# Binding a histidine-rich, mixed-charge surface on a DinB family protein

The target is a DinB family protein from Bacillaceae, and the sequence used may be only one domain of it. The site poses a mixed chemical problem. Histidines crowd one part of it, exposed tryptophan and phenylalanine offer greasy patches, and lysines and arginines sit close to acids. A binder must cover the aromatic surface while placing each charge opposite its partner, because a misplaced charge meets repulsion or loses water for nothing.

The binder is a 91-residue miniprotein. Mutations were tried in rounds, each applied to the current lead. The structures and the outcomes alike are computed predictions, and no experiment has tested any of them.

Target sequence: MTKTEIIQRYVRFNQWVQSLESLSDDEWLSPIKPGKWSIAEIIAHLTYWDRYFLKERYPKIKAGARLPRSIDVHVMNQRASLYAKNGVSKKEIIKEFLETRDLMIKAIHSRTEEELDATFYDRGYPDTLRKCLISFCEHDRHHKHQIEDSLQKTPEVEEMN

Starting binder sequence: MRSMYYLYVLLRMLEAAAKRNPENREAYEELREAMDRDDYERIREVLENRTLQDGGVSFSLTEIFYGLNPDASVTEEERRRVQRLRRRYLQ

In silico complex, binder last:
Amino acid sequence: MTKTEIIQRYVRFNQWVQSLESLSDDEWLSPIKPGKWSIAEIIAHLTYWDRYFLKERYPKIKAGARLPRSIDVHVMNQRASLYAKNGVSKKEIIKEFLETRDLMIKAIHSRTEEELDATFYDRGYPDTLRKCLISFCEHDRHHKHQIEDSLQKTPEVEEMN
Amino acid sequence: MRSMYYLYVLLRMLEAAAKRNPENREAYEELREAMDRDDYERIREVLENRTLQDGGVSFSLTEIFYGLNPDASVTEEERRRVQRLRRRYLQ
């Protein structure tokens, strides 16, 4: 994927998240399946991970870098879940996501194609910024699928006659 | 949020599984080849369509991948199931 194609994927996903403003509070706050997060928690999760990436990983990514260990996944996910459950409005959660994604798009723009492909090491494994960004797009797609499946399976009132 | 690290962990699990049970060889080879070519559409196809066979139990590669780096899509039970699988093949 080119830099332009990655940015276009981000812009399309942002537009889709904006459309979630139209959800009812019940749809927004209900778990997408038993034992899973709500849509609110999923969007907060994406925001918290994007902020972590922009603050703690992105500035360190350059040719030959050896990135430090990531924050504990459970700690980060718990923070995002607590934030989403603590009375924050749907409008505010979506706004913070979109603002954070605008910063992601600016970060992508600020790197050359060569810098996107510069090899760095994450816990000894080779990676590039391009691979990270593509993986984030696939992660977005995964959650979009889960949310859409949940909304399409809105409980029907069974027609029991 | 980490893609390449967890893809490498999954690939190592599949490699170990293929050494123990030849039924896993195709899944391992397909994922490895897709990763070697940086073919992200093929990586996604392999994750969605292939499994890890563990003693007659089938695990989808998507289930393993998201269980290695759990998020909203994964219950605690699903996470523990994948962590036990990781220990079996990478311990």
């Amino acid at each position: 994927m080119t830099k332009t194609e990655i940015i276009q994927r981000y812009v399309r996903f942002n537009q889709w998240v904006q459309s979630l403003e139209s959800l009812s509070d019940d749809e927004w706050l209900s778990p997408i399946k038993p034992g899973k997060w709500s849509i609110a928690e999923i969007i907060a999760h994406l925001t918290y991970w994007d902020r972590y990436f922009l603050k703690e990983r992105y500035p360190k990514i350059k040719a030959g870098a050896r990135l430090p260990r990531s924050i504990d996944v459970h700690v980060m996910n718990q923070r995002a879940s607590l934030y989403a459950k603590n009375g924050v409005s749907k409008k505010e959660i979506i706004k913070e996501f979109l603002e954070t994604r605008d910063l992601m798009i600016k970060a992508i723009h600020s790197r050359t194609e060569e810098e996107l492909d510069a090899t760095f090491y994450d816990r000894g494994y080779p990676d590039t910024l391009r691979k990270c960004l593509i993986s984030f797009c696939e992660h977005d797609r995964h959650h979009k699928h889960q949310i859409e499946d949940s909304l399409q399976k809105t409980p029907e009132v069974e027609e029991m006659n | 949020m980490r893609s390449m690290y967890y893809l490498y962990v999954l690939l190592r699990m599949l490699e170990a599984a293929a050494k123990r049970n030849p039924e896993n060889r195709e899944a391992y080879e397909e994922l490895r080849e897709a990763m070697d070519r940086d073919d992200y559409e093929r990586i996604r196809e392999v994750l969605e369509n292939r499994t890890l066979q563990d003693g007659g139990v089938s695990f989808s590669l998507t289930e393993i991948f998201y269980g290695l780096n759990p998020d909203a899509s994964v219950t605690e039970e699903e996470r523990r199931r994948v962590q036990r699988l990781r220990r079996r093949y990478l311990q």

## Round 1: serine 3 to aspartate, tyrosine 8 to glutamine, serine 73 to glutamine

In the starting binder, Ser3, in the N-terminal loop, hydrogen-bonded target Ser135. Tyr8, on the first helix, lay against target Tyr125 and Pro126. Ser73, in a later loop, only grazed target Lys36, His143 and Gln146. The triple mutation appeared strongly detrimental to predicted binding, and the starting binder remained the current lead. The model gave no trustworthy placement for the variant, so contacts cannot explain the loss. One plausible factor is the exchange of a broad aromatic ring for a smaller polar chain at position 8.

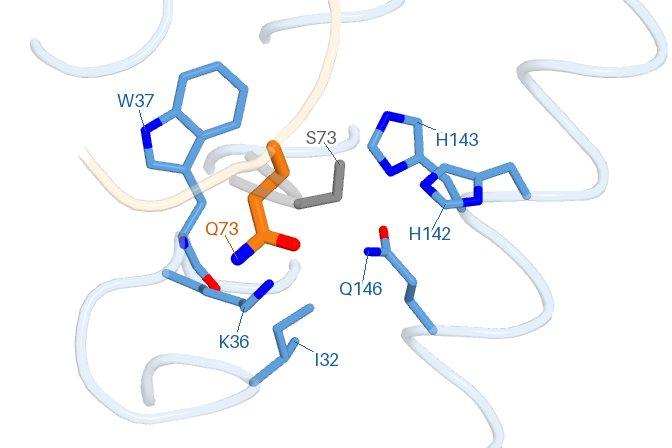
Serine 73 to glutamine, old side chain gray and new one orange, with the variant laid onto the earlier design's pose near target Lys36, His143 and Gln146 in blue. Only one of the repeated predictions is pictured each time, with dashes for its possible hydrogen bonds; the text goes by what most predictions agree on, which may be fewer bonds.

## Round 2: methionine 4 to glutamine, tyrosine 40 to phenylalanine

Met4, on the first helix, packed on target Asp127 and Lys131. Tyr40, on the third helix, covered target Lys131 and Ile134. Computationally, the binder carrying both mutations bound favorably compared with the current lead, and both were carried forward. Gln4 and Phe40 kept the contacts of the residues they replaced, while the binder's unchanged Arg2 gained a salt bridge with target Asp50. That added charge pairing may have helped, but the two mutations were not separated.

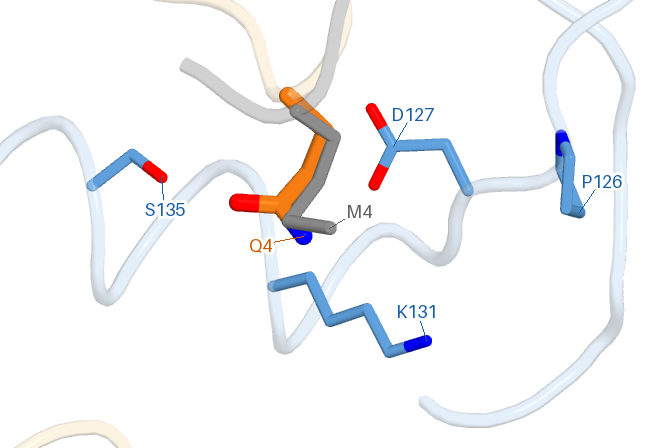
Methionine 4 to glutamine, near target Asp127 and Lys131.

## Round 3: methionine 1 to tyrosine, arginine 44 to aspartate, glutamate 48 to serine

Met1 made a backbone hydrogen bond to target His139. On the third helix, Arg44 formed a salt bridge with target Glu138 and packed on target Arg141, despite the like charge there, while Glu48 formed a salt bridge with Arg141. Status of the triple mutation: predicted affinity was greatly diminished versus the current lead, which stayed as it was. Tyr1 reached target Trp49, Phe136 and Asp50, but the whole pose shifted and Arg2 lost its contacts. Asp44 now faced Glu138 with like charge, though it paired with Arg141, and Ser48 held nothing steadily. The disturbed charge network probably contributed.

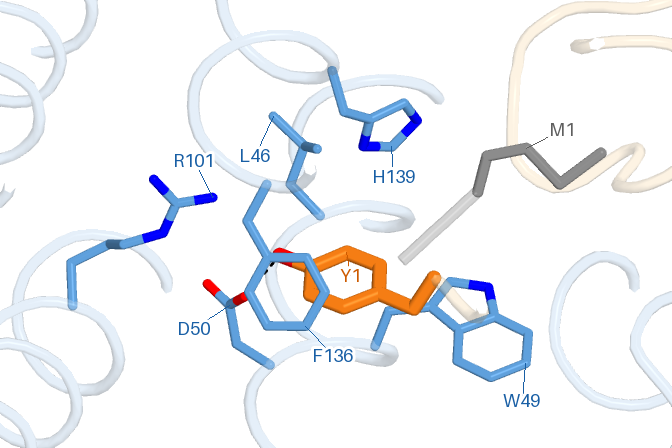
Methionine 1 to tyrosine, with the old binder laid onto the new pose, near target Trp49, Asp50 and Phe136.

## Round 4: arginine 2 to proline, glutamine 4 to methionine, valine 9 to glutamine

Arg2, in the N-terminal loop, packed on target Trp49, Phe136 and His139 and paired with Asp50, but lay near the like-charged Arg101. Gln4 packed on target Asp127 and Lys131, and Val9, on the first helix, had no steady contact. It was through these three mutations that the binder was modified, and its predicted affinity for the target rose; all three were kept, which restored the original Met4. Pro2 packed on target Ser135, Phe136 and His139, Met4 held the same neighbors as Gln4, and Gln9 hydrogen-bonded target Tyr125. Met1 also came to rest on Trp49 and Phe136, although Ser3 lost a hydrogen bond to Asp122. The gain may reflect better-covered aromatic surface, without crediting any single mutation.

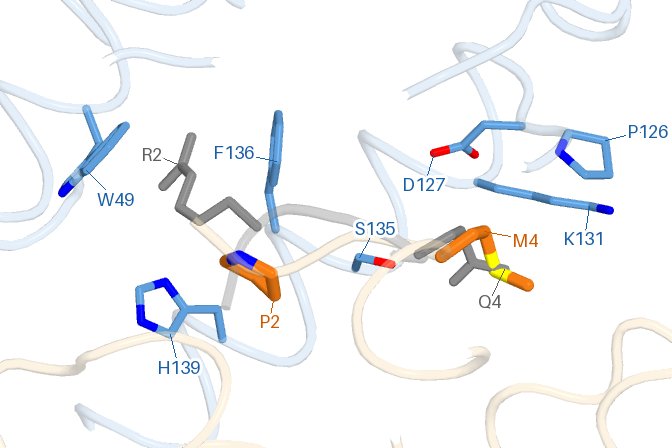
Arginine 2 to proline and glutamine 4 to methionine, near target Asp127, Lys131, Phe136 and His139.

## Round 5: tyrosine 5 to histidine, tyrosine 6 to glutamine, glutamate 78 to tryptophan

Tyr5, on the first helix, packed on target Arg123 and Tyr125, while neighboring Tyr6 only brushed Arg123. Glu78, on the fifth helix, formed a salt bridge with target Lys36. The combination appeared highly detrimental to predicted binding and was dropped. No reliable pose emerged, so the contacts leave the cause open. Tryptophan cannot supply the negative charge that Glu78 offered Lys36, which may be part of it.

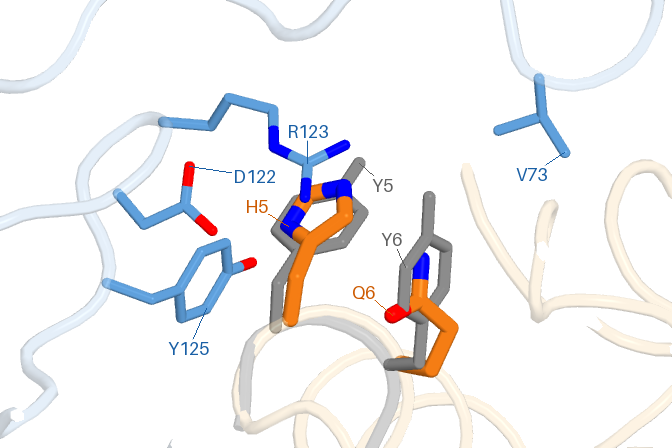
Tyrosine 5 to histidine and tyrosine 6 to glutamine, with the variant laid onto the earlier design's pose, near target Arg123 and Tyr125.

## Round 6: aspartate 38 to histidine, asparagine 69 to phenylalanine

Asp38, in a loop, packed on target Lys131 and formed a salt bridge with it. Asn69, on the fourth helix, had no steady contact. Computationally, the binder carrying both mutations bound far less favorably than the current lead, and neither was kept. His38 still packed on and hydrogen-bonded Lys131, but it could not replace the acid's full negative charge, a likely cost. Phe69 merely grazed target Val73, and contacts by Pro2 and Arg12 with the target were also lost.

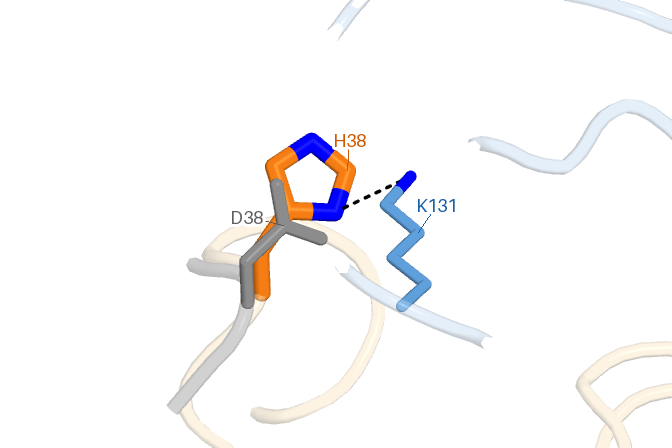
Aspartate 38 to histidine, near target Lys131.

## Round 7: methionine 1 to valine, tyrosine 5 to leucine, aspartate 71 to glycine

Met1 packed on target Trp49 and Phe136, and Tyr5 on target Arg123 and Tyr125. Asp71, in a loop, lightly touched target Trp37, Asn77, His139 and His143. Status of this combination: predicted affinity was much diminished versus the current lead, which was retained. The shorter Val1 kept Trp49 but lost Phe136. Leu5 held both of its neighbors without an aromatic ring, and Gly71 made only a backbone hydrogen bond to target His45. Reduced side-chain coverage is a reasonable inference, though the three effects cannot be divided.

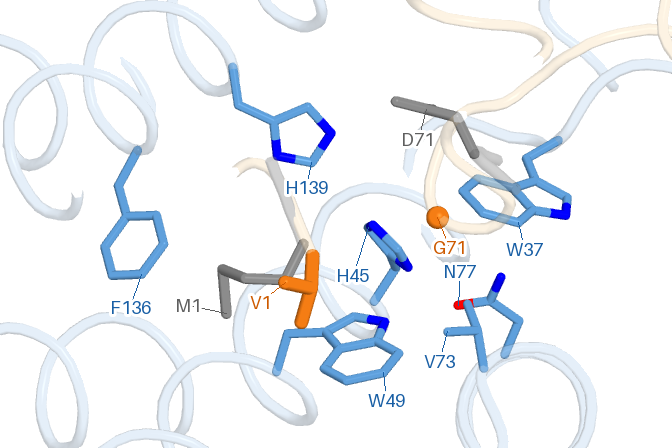
Aspartate 71 to glycine and methionine 1 to valine, near target His45, Trp49 and Phe136.

## Round 8: tyrosine 8 to histidine, threonine 75 to serine

Tyr8 packed on target Tyr125 and Pro126, and Thr75, in a loop, on target Gly35 and Lys36. It was through these two mutations that the binder was modified, and its predicted affinity for the target fell steeply, so the current lead stood. With no dependable pose, the contacts do not explain the result. Both replacements are smaller than the originals, which may have left the target surface less well covered.

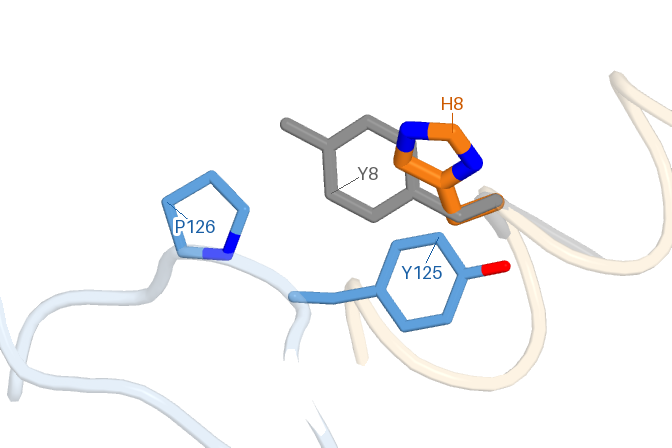
Tyrosine 8 to histidine, with the variant laid onto the earlier design's pose, near target Tyr125 and Pro126.

## Round 9: phenylalanine 40 to arginine, alanine 72 to glutamate

Phe40 packed on target Lys131 and Ile134. Ala72, in a loop, lay at the edge of contact with target Trp37 and His143. The pair appeared detrimental to predicted binding, and neither mutation was adopted. Arg40 hydrogen-bonded the backbone of Lys131 as well as target Ser135, and still packed on Ile134. Those bonds evidently did not compensate in the model, perhaps because the aromatic surface was gone. Glu72 gained only faint contacts, and Asp38 lost its salt bridge with Lys131.

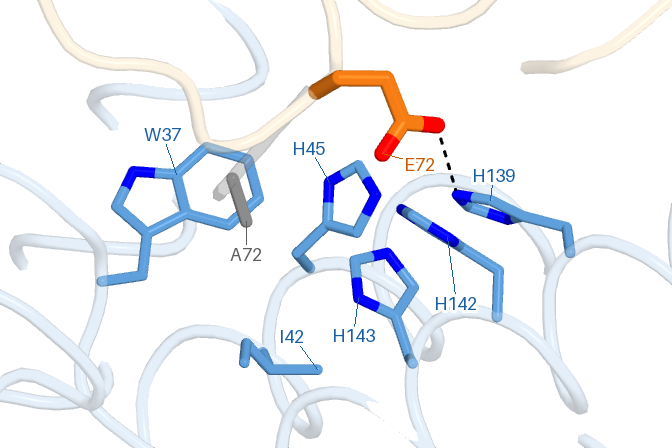
Alanine 72 to glutamate, near target Trp37, His142 and His143.

## Round 10: leucine 52 to isoleucine, phenylalanine 59 to leucine, alanine 72 to proline

Leu52 and Phe59, on the binder's two strands, had no steady target contacts, and Ala72 only skimmed target Trp37 and His143. Computationally, the binder carrying all three mutations bound favorably compared with the current lead, and all three were carried forward. Ile52 and Leu59 still stood away from the target, whereas Pro72 packed on target Trp37 and His45. Met1 also reached Phe53, and Pro70 reached His74. The extra nonpolar contact at position 72 is a plausible contributor, but the strand mutations may have mattered too.

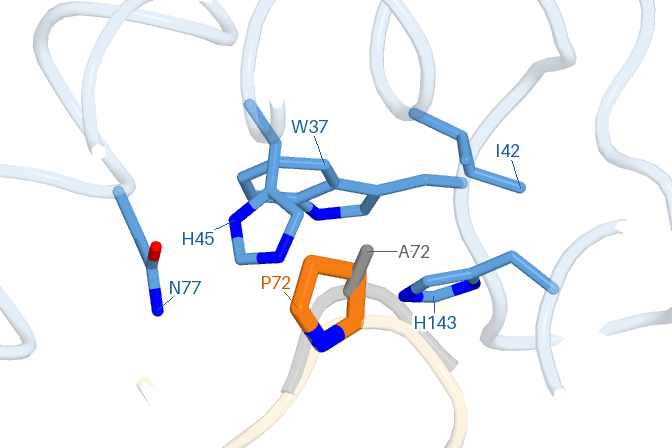
Alanine 72 to proline, near target Trp37 and His45.

## Round 11: tyrosine 5 to leucine, arginine 44 to leucine, proline 70 to serine

Tyr5 packed on target Arg123 and Tyr125. Arg44 paired with target Glu138 and packed on Arg141. Pro70, in a loop, packed on target Val73 and His74 and made a backbone hydrogen bond to Asn77. Status of the triple mutation: predicted affinity dropped far below that of the current lead, which was unchanged. Leu5 kept only Tyr125, Leu44 packed on Glu138 without a charge to offer it, and Ser70 retained just the backbone bond. Lost packing and charge pairing together could account for the decline.

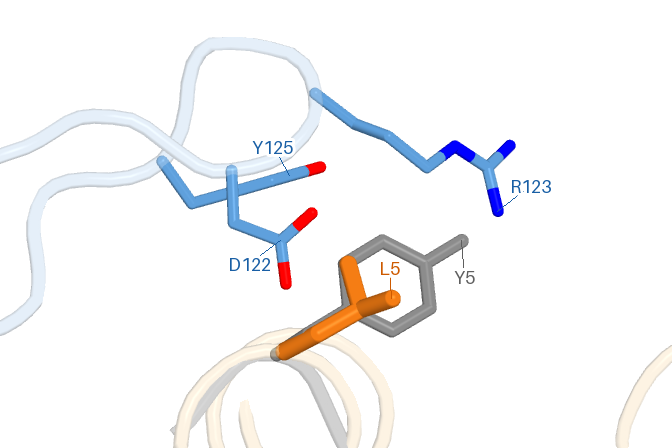
Tyrosine 5 to leucine, near target Arg123 and Tyr125.

## Round 12: tyrosine 5 to phenylalanine, tyrosine 6 to arginine, tyrosine 8 to alanine

All three tyrosines sit on the first helix. Tyr5 packed on target Arg123 and Tyr125, Tyr6 grazed Val73 and Arg123, and Tyr8 covered Tyr125 and Pro126. It was through this trio that the binder was modified, and its predicted affinity for the target fell sharply; none was kept. Phe5 preserved both contacts, Arg6 held none, and Ala8 kept Tyr125 but lost Pro126. The smaller side chain at position 8 is a likely part of the cost, although the trio was never split.

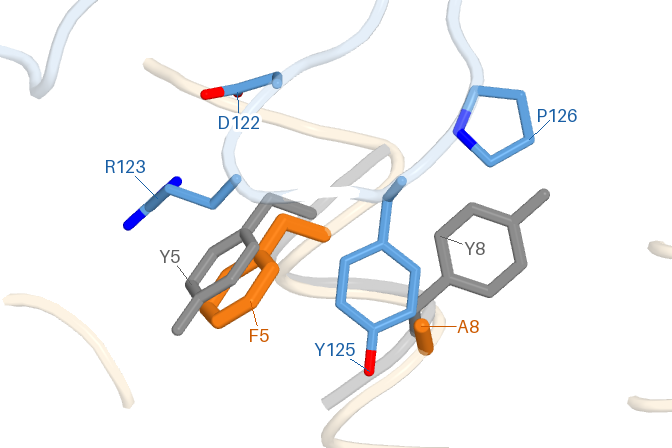
Tyrosine 5 to phenylalanine and tyrosine 8 to alanine, near target Arg123, Tyr125 and Pro126.

## Round 13: arginine 12 to serine, tyrosine 66 to alanine, arginine 79 to methionine

Arg12, on the first helix, hydrogen-bonded target Tyr125. Tyr66, on the fourth, packed on target His139 and His142, and Arg79, on the fifth, on target His74. The combination appeared severely detrimental to predicted binding, leaving the current lead in place. The variant had no reliable pose from which to read new contacts. Alanine is far too small to replace a tyrosine ring against two histidines, so lost coverage is one possible reason.

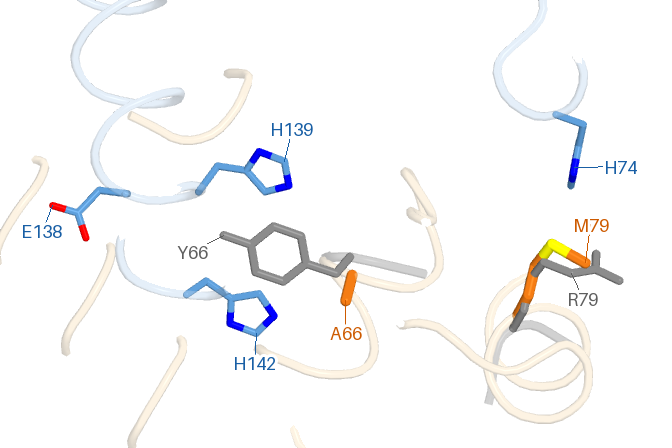
Tyrosine 66 to alanine and arginine 79 to methionine, with the variant laid onto the earlier design's pose, near target His74, His139 and His142.

## Round 14: phenylalanine 40 to aspartate, aspartate 71 to proline

Phe40 packed on target Lys131 and Ile134, while Asp71 hydrogen-bonded target His139 and His143. Computationally, the binder carrying both mutations bound much less favorably than the current lead, and both were discarded. Again the model offered no pose firm enough to interpret. Aspartate removes the aromatic surface at position 40, and proline removes a polar side chain facing histidines; either change could have hurt.

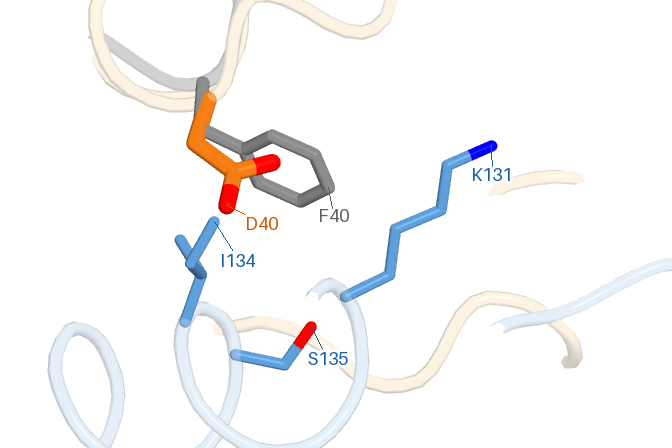
Phenylalanine 40 to aspartate, with the variant laid onto the earlier design's pose, near target Lys131 and Ile134.

## Round 15: aspartate 38 to glutamine, serine 73 to valine

Asp38 packed on target Lys131 and formed a salt bridge with it. Ser73 now made backbone hydrogen bonds to target Lys36 and Gln146, and it also hydrogen-bonded and packed on His142. Status of the pair: predicted affinity was diminished versus the current lead, and neither mutation was accepted. Gln38 still packed on Lys131 but had no charge to pair with it. Val73 packed on target Ile32, Ile42, His143 and Gln146, yet kept only the backbone bond to Lys36. Lost polar and ionic pairing probably outweighed the added nonpolar contact.

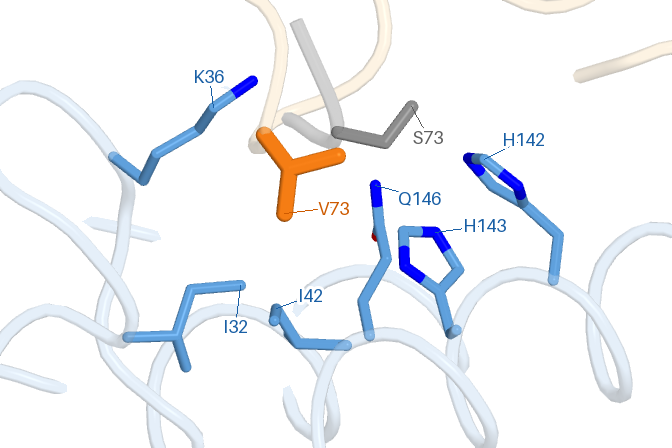
Serine 73 to valine, near target Ile32, Ile42, His142 and Gln146.

## Round 16: threonine 51 to serine, asparagine 69 to methionine

Thr51, on the first strand, had no steady target contact, and Asn69 barely met target Val73. It was through these two mutations that the binder was modified, and its predicted affinity for the target rose; both were carried forward. Ser51 remained out of contact, and Met69 touched Val73 as lightly as Asn69 had. The unchanged Asp71 gained a hydrogen bond to target His45. The direct contacts of the mutated residues do not explain the improvement.

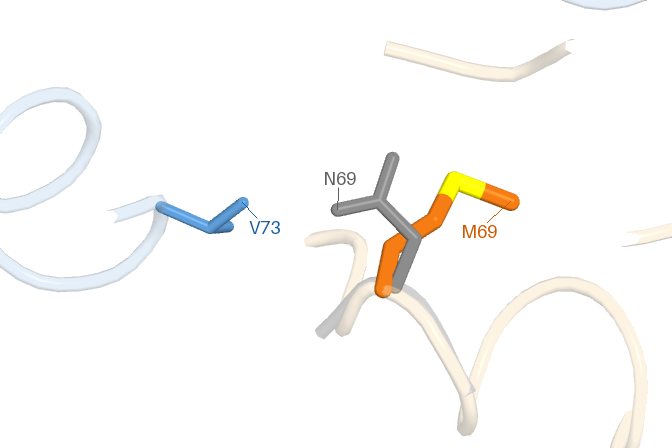
Asparagine 69 to methionine, near target Val73.

## Round 17: tyrosine 66 to histidine, glutamate 78 to aspartate, arginine 79 to proline

Tyr66 packed on target His139 and His142, while Glu78 and Arg79 now only grazed target Lys36 and His74. The triple mutation appeared strongly detrimental to predicted binding, and it was rejected. His66 kept His142 but lost His139, and Asp78 and Pro79 held no steady contact. Nearby loop residues found some new neighbors, but Pro70 lost His74, Pro72 lost His45, and Ser73 lost its backbone bond to Lys36. Smaller aromatic coverage at position 66 may have contributed.

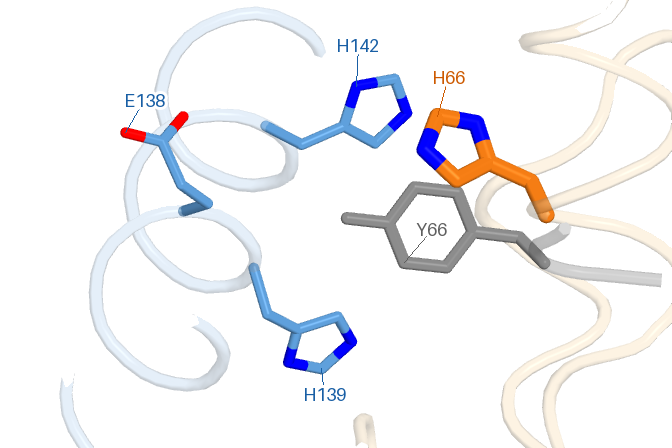
Tyrosine 66 to histidine, near target His139 and His142.

## The best design

The lead from round 16 was the overall best, with a large predicted improvement over the starting binder. It carries Pro2, Gln9, Phe40, Ser51, Ile52, Leu59, Met69 and Pro72, with Met4 as at the start.

Final binder sequence: MPSMYYLYQLLRMLEAAAKRNPENREAYEELREAMDRDDFERIREVLENRSIQDGGVSLSLTEIFYGLMPDPSVTEEERRRVQRLRRRYLQ

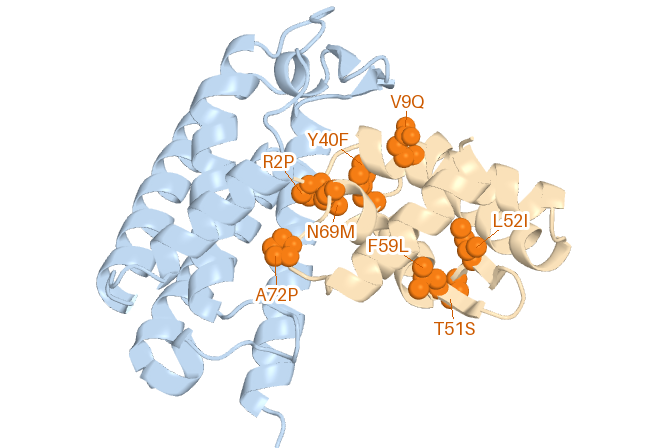
The whole final complex, with the target pale blue, the binder pale orange, and the side chains that differ from the start as orange spheres.

## What this target wants from a binder

The predictions favor large aromatic side chains at binder positions 5, 8 and 66, facing target Arg123, Tyr125 and Pro126 in the first two cases and His139 and His142 in the third. Every replacement tried there belonged to a losing combination, so the individual costs remain uncertain. At position 40, phenylalanine suits target Lys131 and Ile134, while arginine and aspartate both accompanied losses.

Charge should be placed by partner. An acid at position 38 suits target Lys131; neutral glutamine and histidine both came with declines. Arg44 and Glu48 pair with target Glu138 and Arg141, and the combinations that disrupted these pairs fared much worse. Asp71 and Ser73 offer polar contacts to the histidine-rich region, where added nonpolar bulk at 73 did not pay off in company with a mutation at 38.

In the loops, the predictions favor Met1 over target Trp49, Phe53 and Phe136, and proline at position 72 against Trp37 and His45, where glutamate accompanied a loss. Position 4 is less settled, since methionine and glutamine each arrived in an improving combination. The gains that came with mutations at 51, 52, 59 and 69 are not explained by direct contact. What to avoid, on this evidence, is shrinking the aromatic residues, neutralizing paired charges, or counting a new hydrogen bond as fair exchange for lost surface coverage.